Mutating a minibinder against a bacterial ATP-binding protein

The target was a bacterial ATP-binding protein, or possibly one domain of it. All structures and binding effects described here were computed, and none was measured.

Target sequence: MQQGESLTLEFKSDAKCLPDCDLIAAVVSLANTNGGSLILGVEGSGEVTGLHRKHQSMQGLSAFIANKTTPPVFVEVIGHQLDDCTIAQIIVQKSRQLISTSEDLLQHRRFVVA

Starting binder, 66 residues: SREESQEFAFRLMIRVGAAHKQGKISEEFYQEVMAELEEAEKSGKGLSREAYEEAARYVDRVAENQ

The binder lay with two helices against the target's strands and loops. On helix 1, Phe10 rested among target Ile39, His80, Leu82, Ile87 and Gln89, with Ile14 packed nearby. Binder Arg11 and Lys21 formed salt bridges to target Asp83 and Glu10, respectively. Helix 2 covered target Leu7 and Leu9. Each mutant was built from, and compared with, the best design so far, called the parent.

1. The first mutant combined F10M, in that largely hydrophobic patch, with K42R, at a helix 2 position without steady contact. Together they improved predicted affinity, and the mutant became the parent. Met10 kept the old partners except target Ile39, while Arg42 remained unengaged. Flexible methionine may have fitted better, though the contacts showed no clear cause.

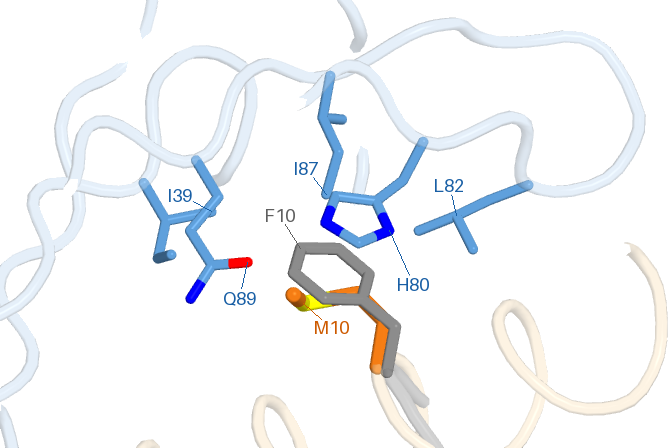
F10M beside target Ile39, His80, Leu82, Ile87 and Gln89, with the old side chain gray, the new one orange and target residues blue. Only one of the repeated predictions is pictured each time, with dashes for its possible hydrogen bonds; the text counts only contacts that most of the models share.

2. K21Y, Y30H and A35F came next. Lys21 had bridged to target Glu10 and hydrogen-bonded to the Leu9 backbone, Tyr30 had bonded to the target's Leu7 backbone, and Ala35 had no steady partner. The predicted outcome was a large loss. Tyr21 only packed against target Gly44, and His30 and Phe35 held nothing, suggesting that the lost polar anchors mattered.

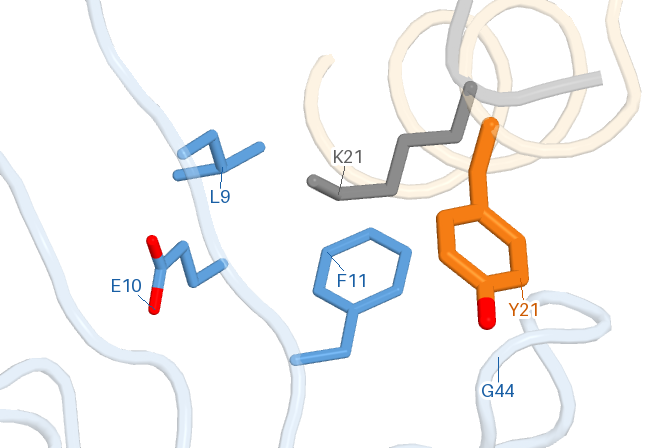
K21Y with target Leu9, Glu10, Phe11 and Gly44.

3. M10Q replaced the methionine lying against target His80, Leu82, Ile87 and Gln89, and A35L enlarged the free alanine. Binding was predicted to be poorer. Gln10 hydrogen-bonded to target His80 but left the other three, while Leu35 reached target Leu7. A polar amide probably suited the greasy patch badly.

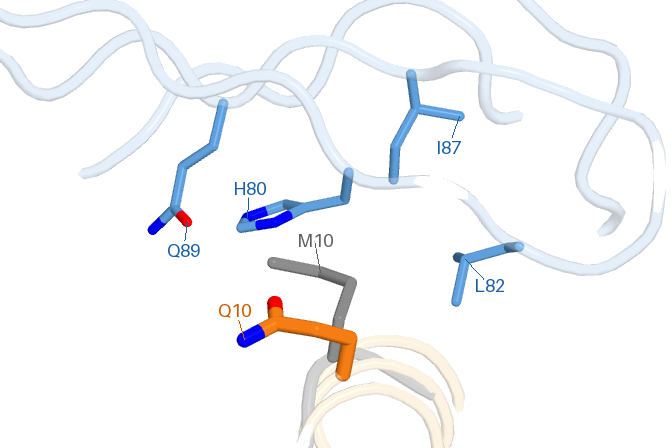
M10Q with target His80, Leu82, Ile87 and Gln89.

4. E7Q neutralized a glutamate touching target Leu82 near the like-charged Asp83, and M13F altered a contact with target Leu9. Modelled binding dropped. Gln7 bonded to the target's Gln81 backbone, but Phe13 only grazed Leu9. Poorer packing there may have outweighed any relief of repulsion.

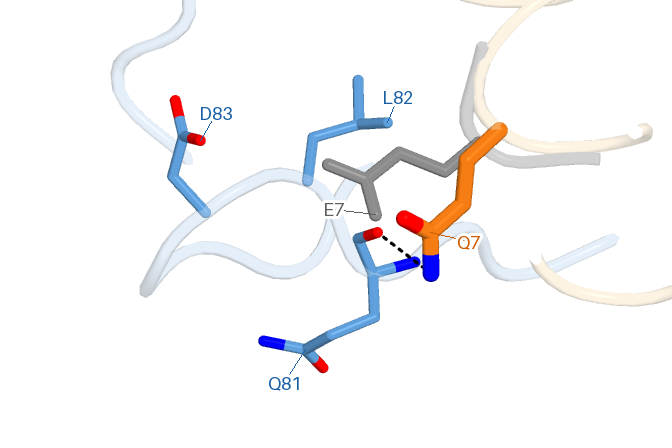
E7Q with target Gln81, Leu82 and Asp83.

5. M10L revisited the hydrophobic patch, alongside E38R, where glutamate had brushed target Glu5 and Leu7. The predicted verdict was an impaired binder. Arg38 and Arg42 both formed salt bridges to target Glu5, but Leu10 lost target Ile87 and Gln89. Branched leucine perhaps lacked methionine's reach.

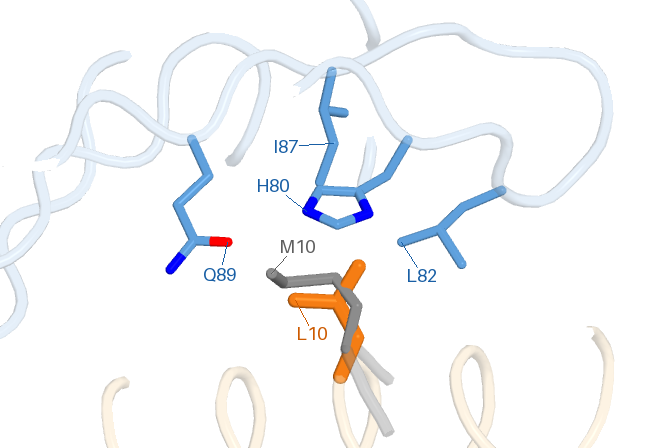
M10L with target His80, Leu82, Ile87 and Gln89.

6. I14G removed the side chain packed against target Val42 and Gly46, while Q22M changed a marginal contact with target Ser45. Predicted affinity weakened sharply, and the model could not place the binder reliably. Glycine likely left a cavity and loosened the helix.

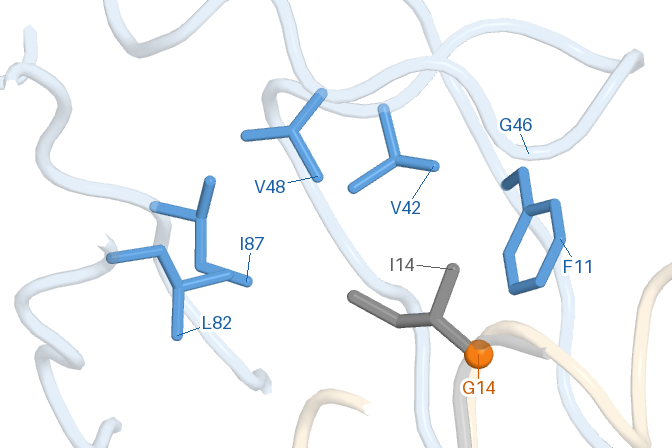
I14G laid onto the parent's pose, with target Phe11, Val42, Gly46, Val48, Leu82 and Ile87.

7. M13W enlarged the residue on target Leu9, and K21N shortened the lysine holding target Leu9, Glu10 and Phe11. The computed result was a large loss. Trp13 still met Leu9, but Asn21 hardly reached its partners. As in mutant 2, this suggested a need for lysine's length and charge.

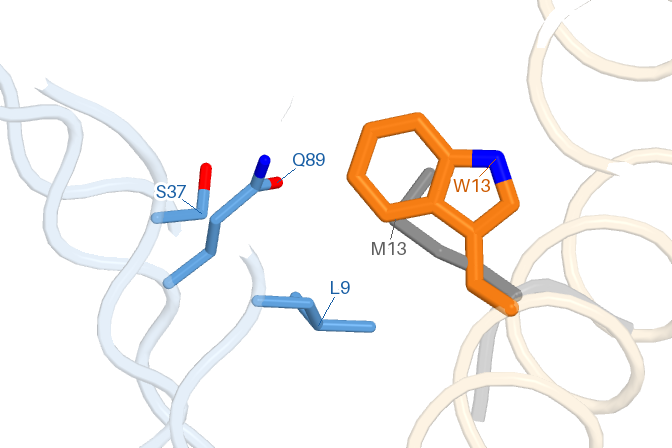
M13W with target Leu9, Ser37 and Gln89.

8. Q6E changed an unengaged residue, E7V removed the acid near target Asp83, and Y30M removed the hydrogen bond to the target's Leu7 backbone. Binding was expected to be poorer. Glu6 stayed free, Val7 kept target Leu82, and Met30 scarcely touched target Leu7. Binder Lys21 also lost its backbone bond, so two missing hydrogen bonds may explain the decline.

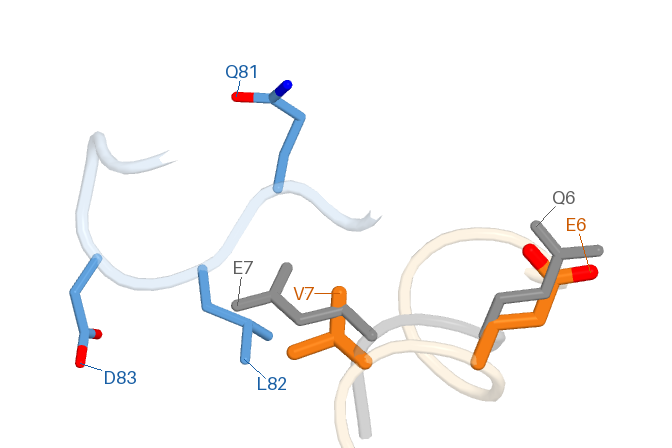
E7V and Q6E with target Gln81, Leu82 and Asp83.

9. E38R, at the glutamate skimming target Glu5 and Leu7, was now paired with E41Q, at another lacking steady contact. Modelled binding rose, and this mutant became the parent. Arg38 and Arg42 bridged to target Glu5, and Gln41 hydrogen-bonded to target Gln89. Complementary charge plausibly helped, which also cast suspicion on M10L in mutant 5.

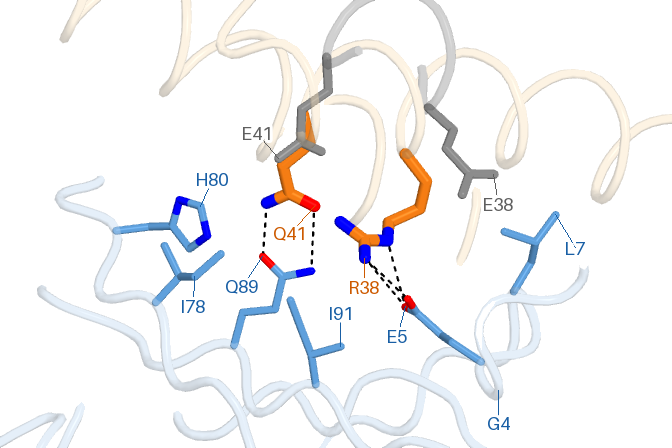
E38R and E41Q with target Glu5, Leu7, His80 and Gln89.

10. M13F and A18S altered two light contacts, Met13 with target Leu9 and Gln89, and Ala18 with target Phe11, Ser45 and Gly46. The prediction was a severely impaired binder, without a dependable pose. No contacts could explain this, although every mutant with an aromatic residue at position 13 had fared worse.

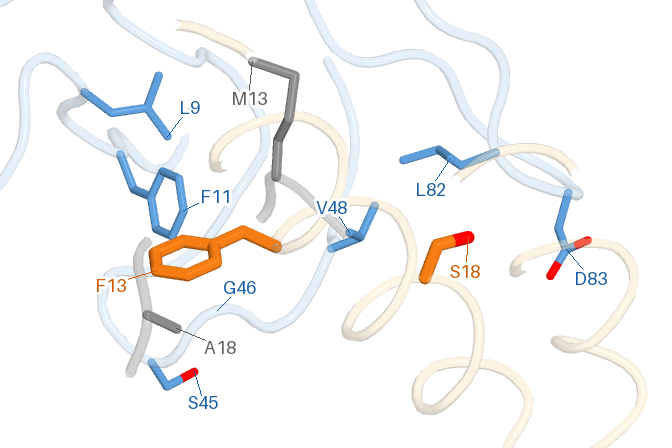
M13F and A18S with target Leu9, Phe11, Ser45 and Gly46.

11. M34L changed the methionine covering target Leu7 and Leu9, and Q41E restored an acid at the residue bonded to target Gln89. Predicted affinity weakened greatly. Leu34 kept only Leu7, Glu41 lost its partner, and binder Tyr30 lost its backbone bond. The broken hydrogen bonds were a plausible cause.

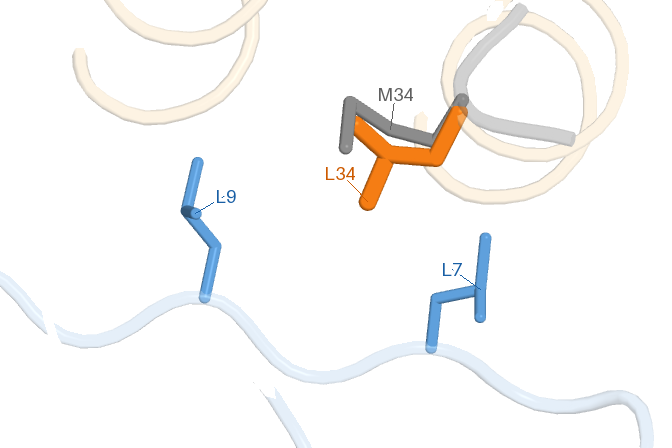
M34L with target Leu7 and Leu9.

12. E3R changed a free residue, E7D shortened the glutamate beside target Leu82 and Asp83, and M34I replaced the methionine on target Leu7 and Leu9. The computed outcome was a gain, making this the parent. Asp7 hydrogen-bonded to target His80 and the Gln81 backbone, apparently escaping repulsion from Asp83. Arg3 brushed target Gly79. Ile34 kept only target Leu7, so losing Leu9 was evidently tolerable. No single mutation could be credited.

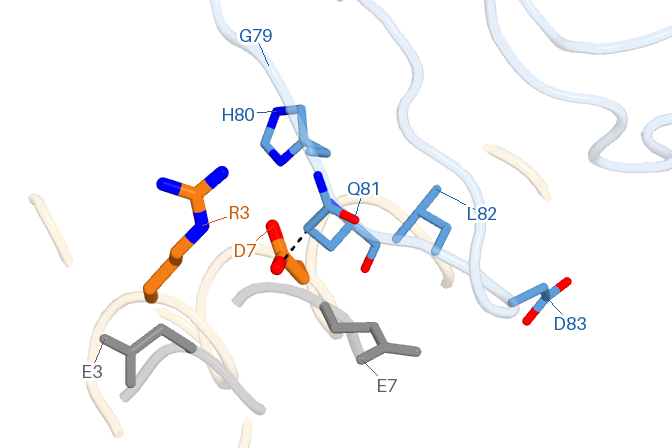
E7D and E3R with target Gly79, His80, Gln81, Leu82 and Asp83.

13. D7R replaced the aspartate bonded to target His80 and Gln81, A35V enlarged a contact with target Leu7, and R42L removed a bridge to target Glu5. Binding was predicted to be poorer. Arg7 kept Gln81 but lost His80, Val35 added target Met1, and Leu42 held nothing. The extra packing apparently could not repay the lost polar contacts.

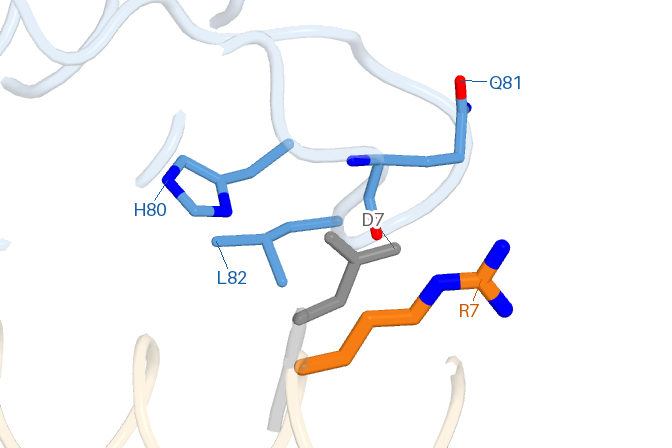
D7R with target His80, Gln81 and Leu82.

14. D7E and R38E returned glutamates to the positions holding target His80 and Glu5, respectively. Modelled binding dropped steeply. Glu7 moved back beside target Asp83, and both binder salt bridges to Glu5 vanished. Like charges probably clashed at both sites.

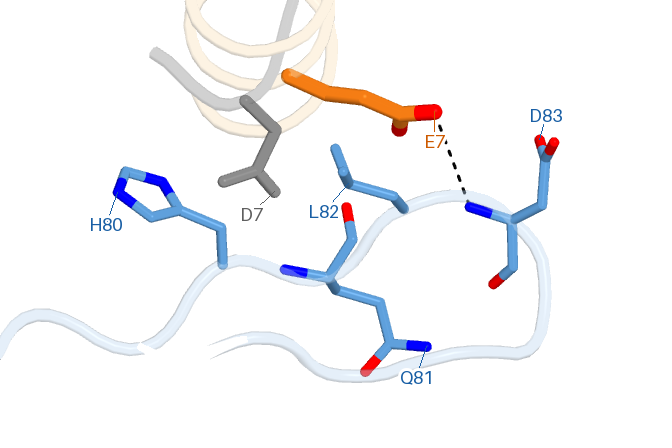
D7E with target His80, Gln81, Leu82 and Asp83.

15. M10T shortened the methionine now touching target Ile39, His80 and Gln89, and Q41N shortened the glutamine bonded to Gln89. The computed verdict was a greatly impaired binder. Thr10 kept only target His80, with a hydrogen bond, and Asn41 merely grazed it. Both side chains seemed too short.

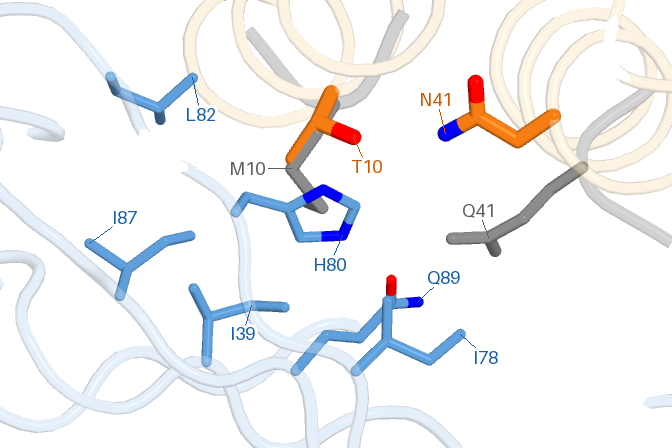
M10T and Q41N with target Ile39, His80, Leu82, Ile87 and Gln89.

16. D7S changed the aspartate on target His80 and Gln81, while A18L enlarged the alanine near target Phe11, Ser45 and Gly46. Predicted affinity weakened markedly. Ser7 kept only the Gln81 backbone bond. Leu18 pressed on target Ser45, and binder Lys21 lost its salt bridge and hydrogen bond, perhaps displaced by the added bulk.

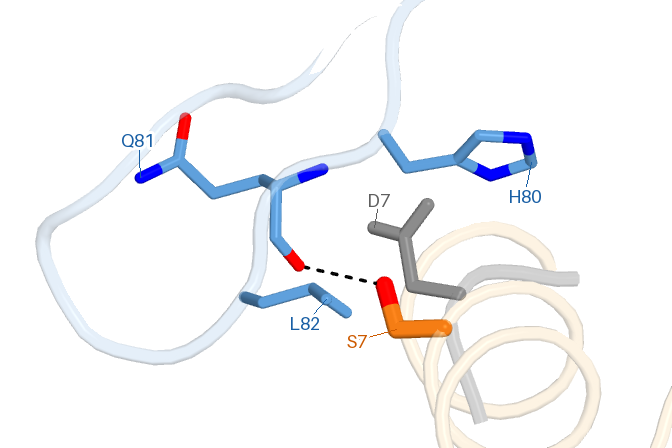
D7S with target His80, Gln81 and Leu82.

17. D7L and R38Y replaced the charged partners of target His80 and Glu5. The predicted outcome was a large loss. The new leucine packed on target Leu82 and the tyrosine on target Leu7, but hydrophobic contact seemed a poor substitute for the hydrogen bonds and salt bridge.

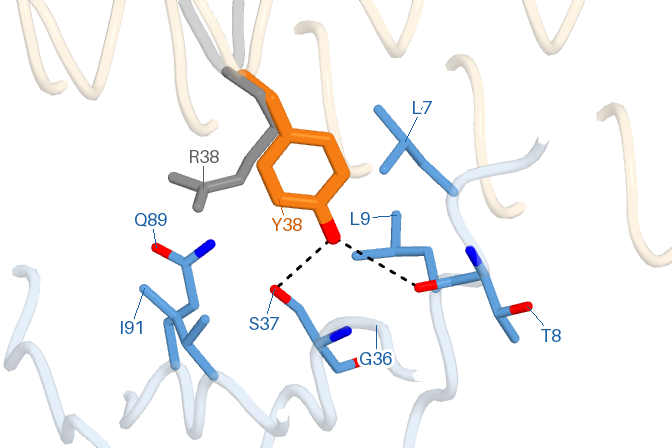
R38Y with target Leu7, Leu9, Ser37 and Gln89.

The best design was mutant 12, carrying E3R, E7D, F10M, M34I, E38R, E41Q and K42R. It had a confidently modelled interface and was predicted to bind far better than the starting design.

Final sequence: SRRESQDFAMRLMIRVGAAHKQGKISEEFYQEVIAELREAQRSGKGLSREAYEEAARYVDRVAENQ

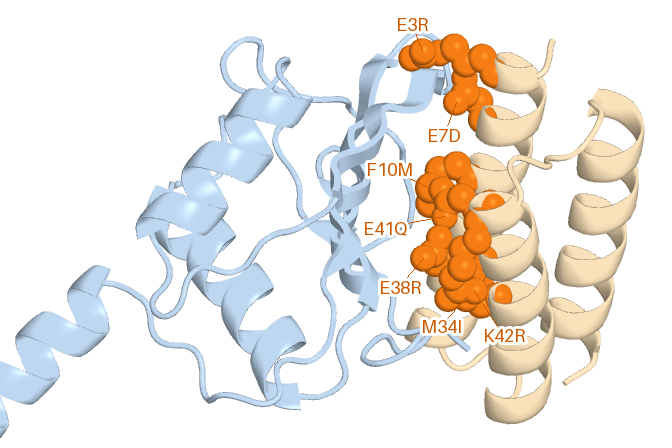
The whole final complex, with the target pale blue, the binder pale orange and side chains differing from the start as orange spheres.

Because mutations always came in groups, the lessons for single positions remained inferences. On helix 1, the predictions favored a short acid at position 7 for target His80 and Gln81, a long, flexible hydrophobe at 10, isoleucine at 14 against target Val42 and Gly46, and lysine at 21 for target Glu10 and the Leu9 backbone. Binder Arg11, never varied, bridged to target Asp83.

On helix 2, they favored tyrosine at 30 for backbone hydrogen bonding, nonpolar residues at 34 and 35 over target Leu7, arginines at 38 and 42 facing target Glu5, and glutamine at 41 reaching target Gln89. They argued against polar or shorter residues at 10, aromatics at 13, glycine at 14, replacing Ala18, and acids crowded against the target's Glu5 or Asp83.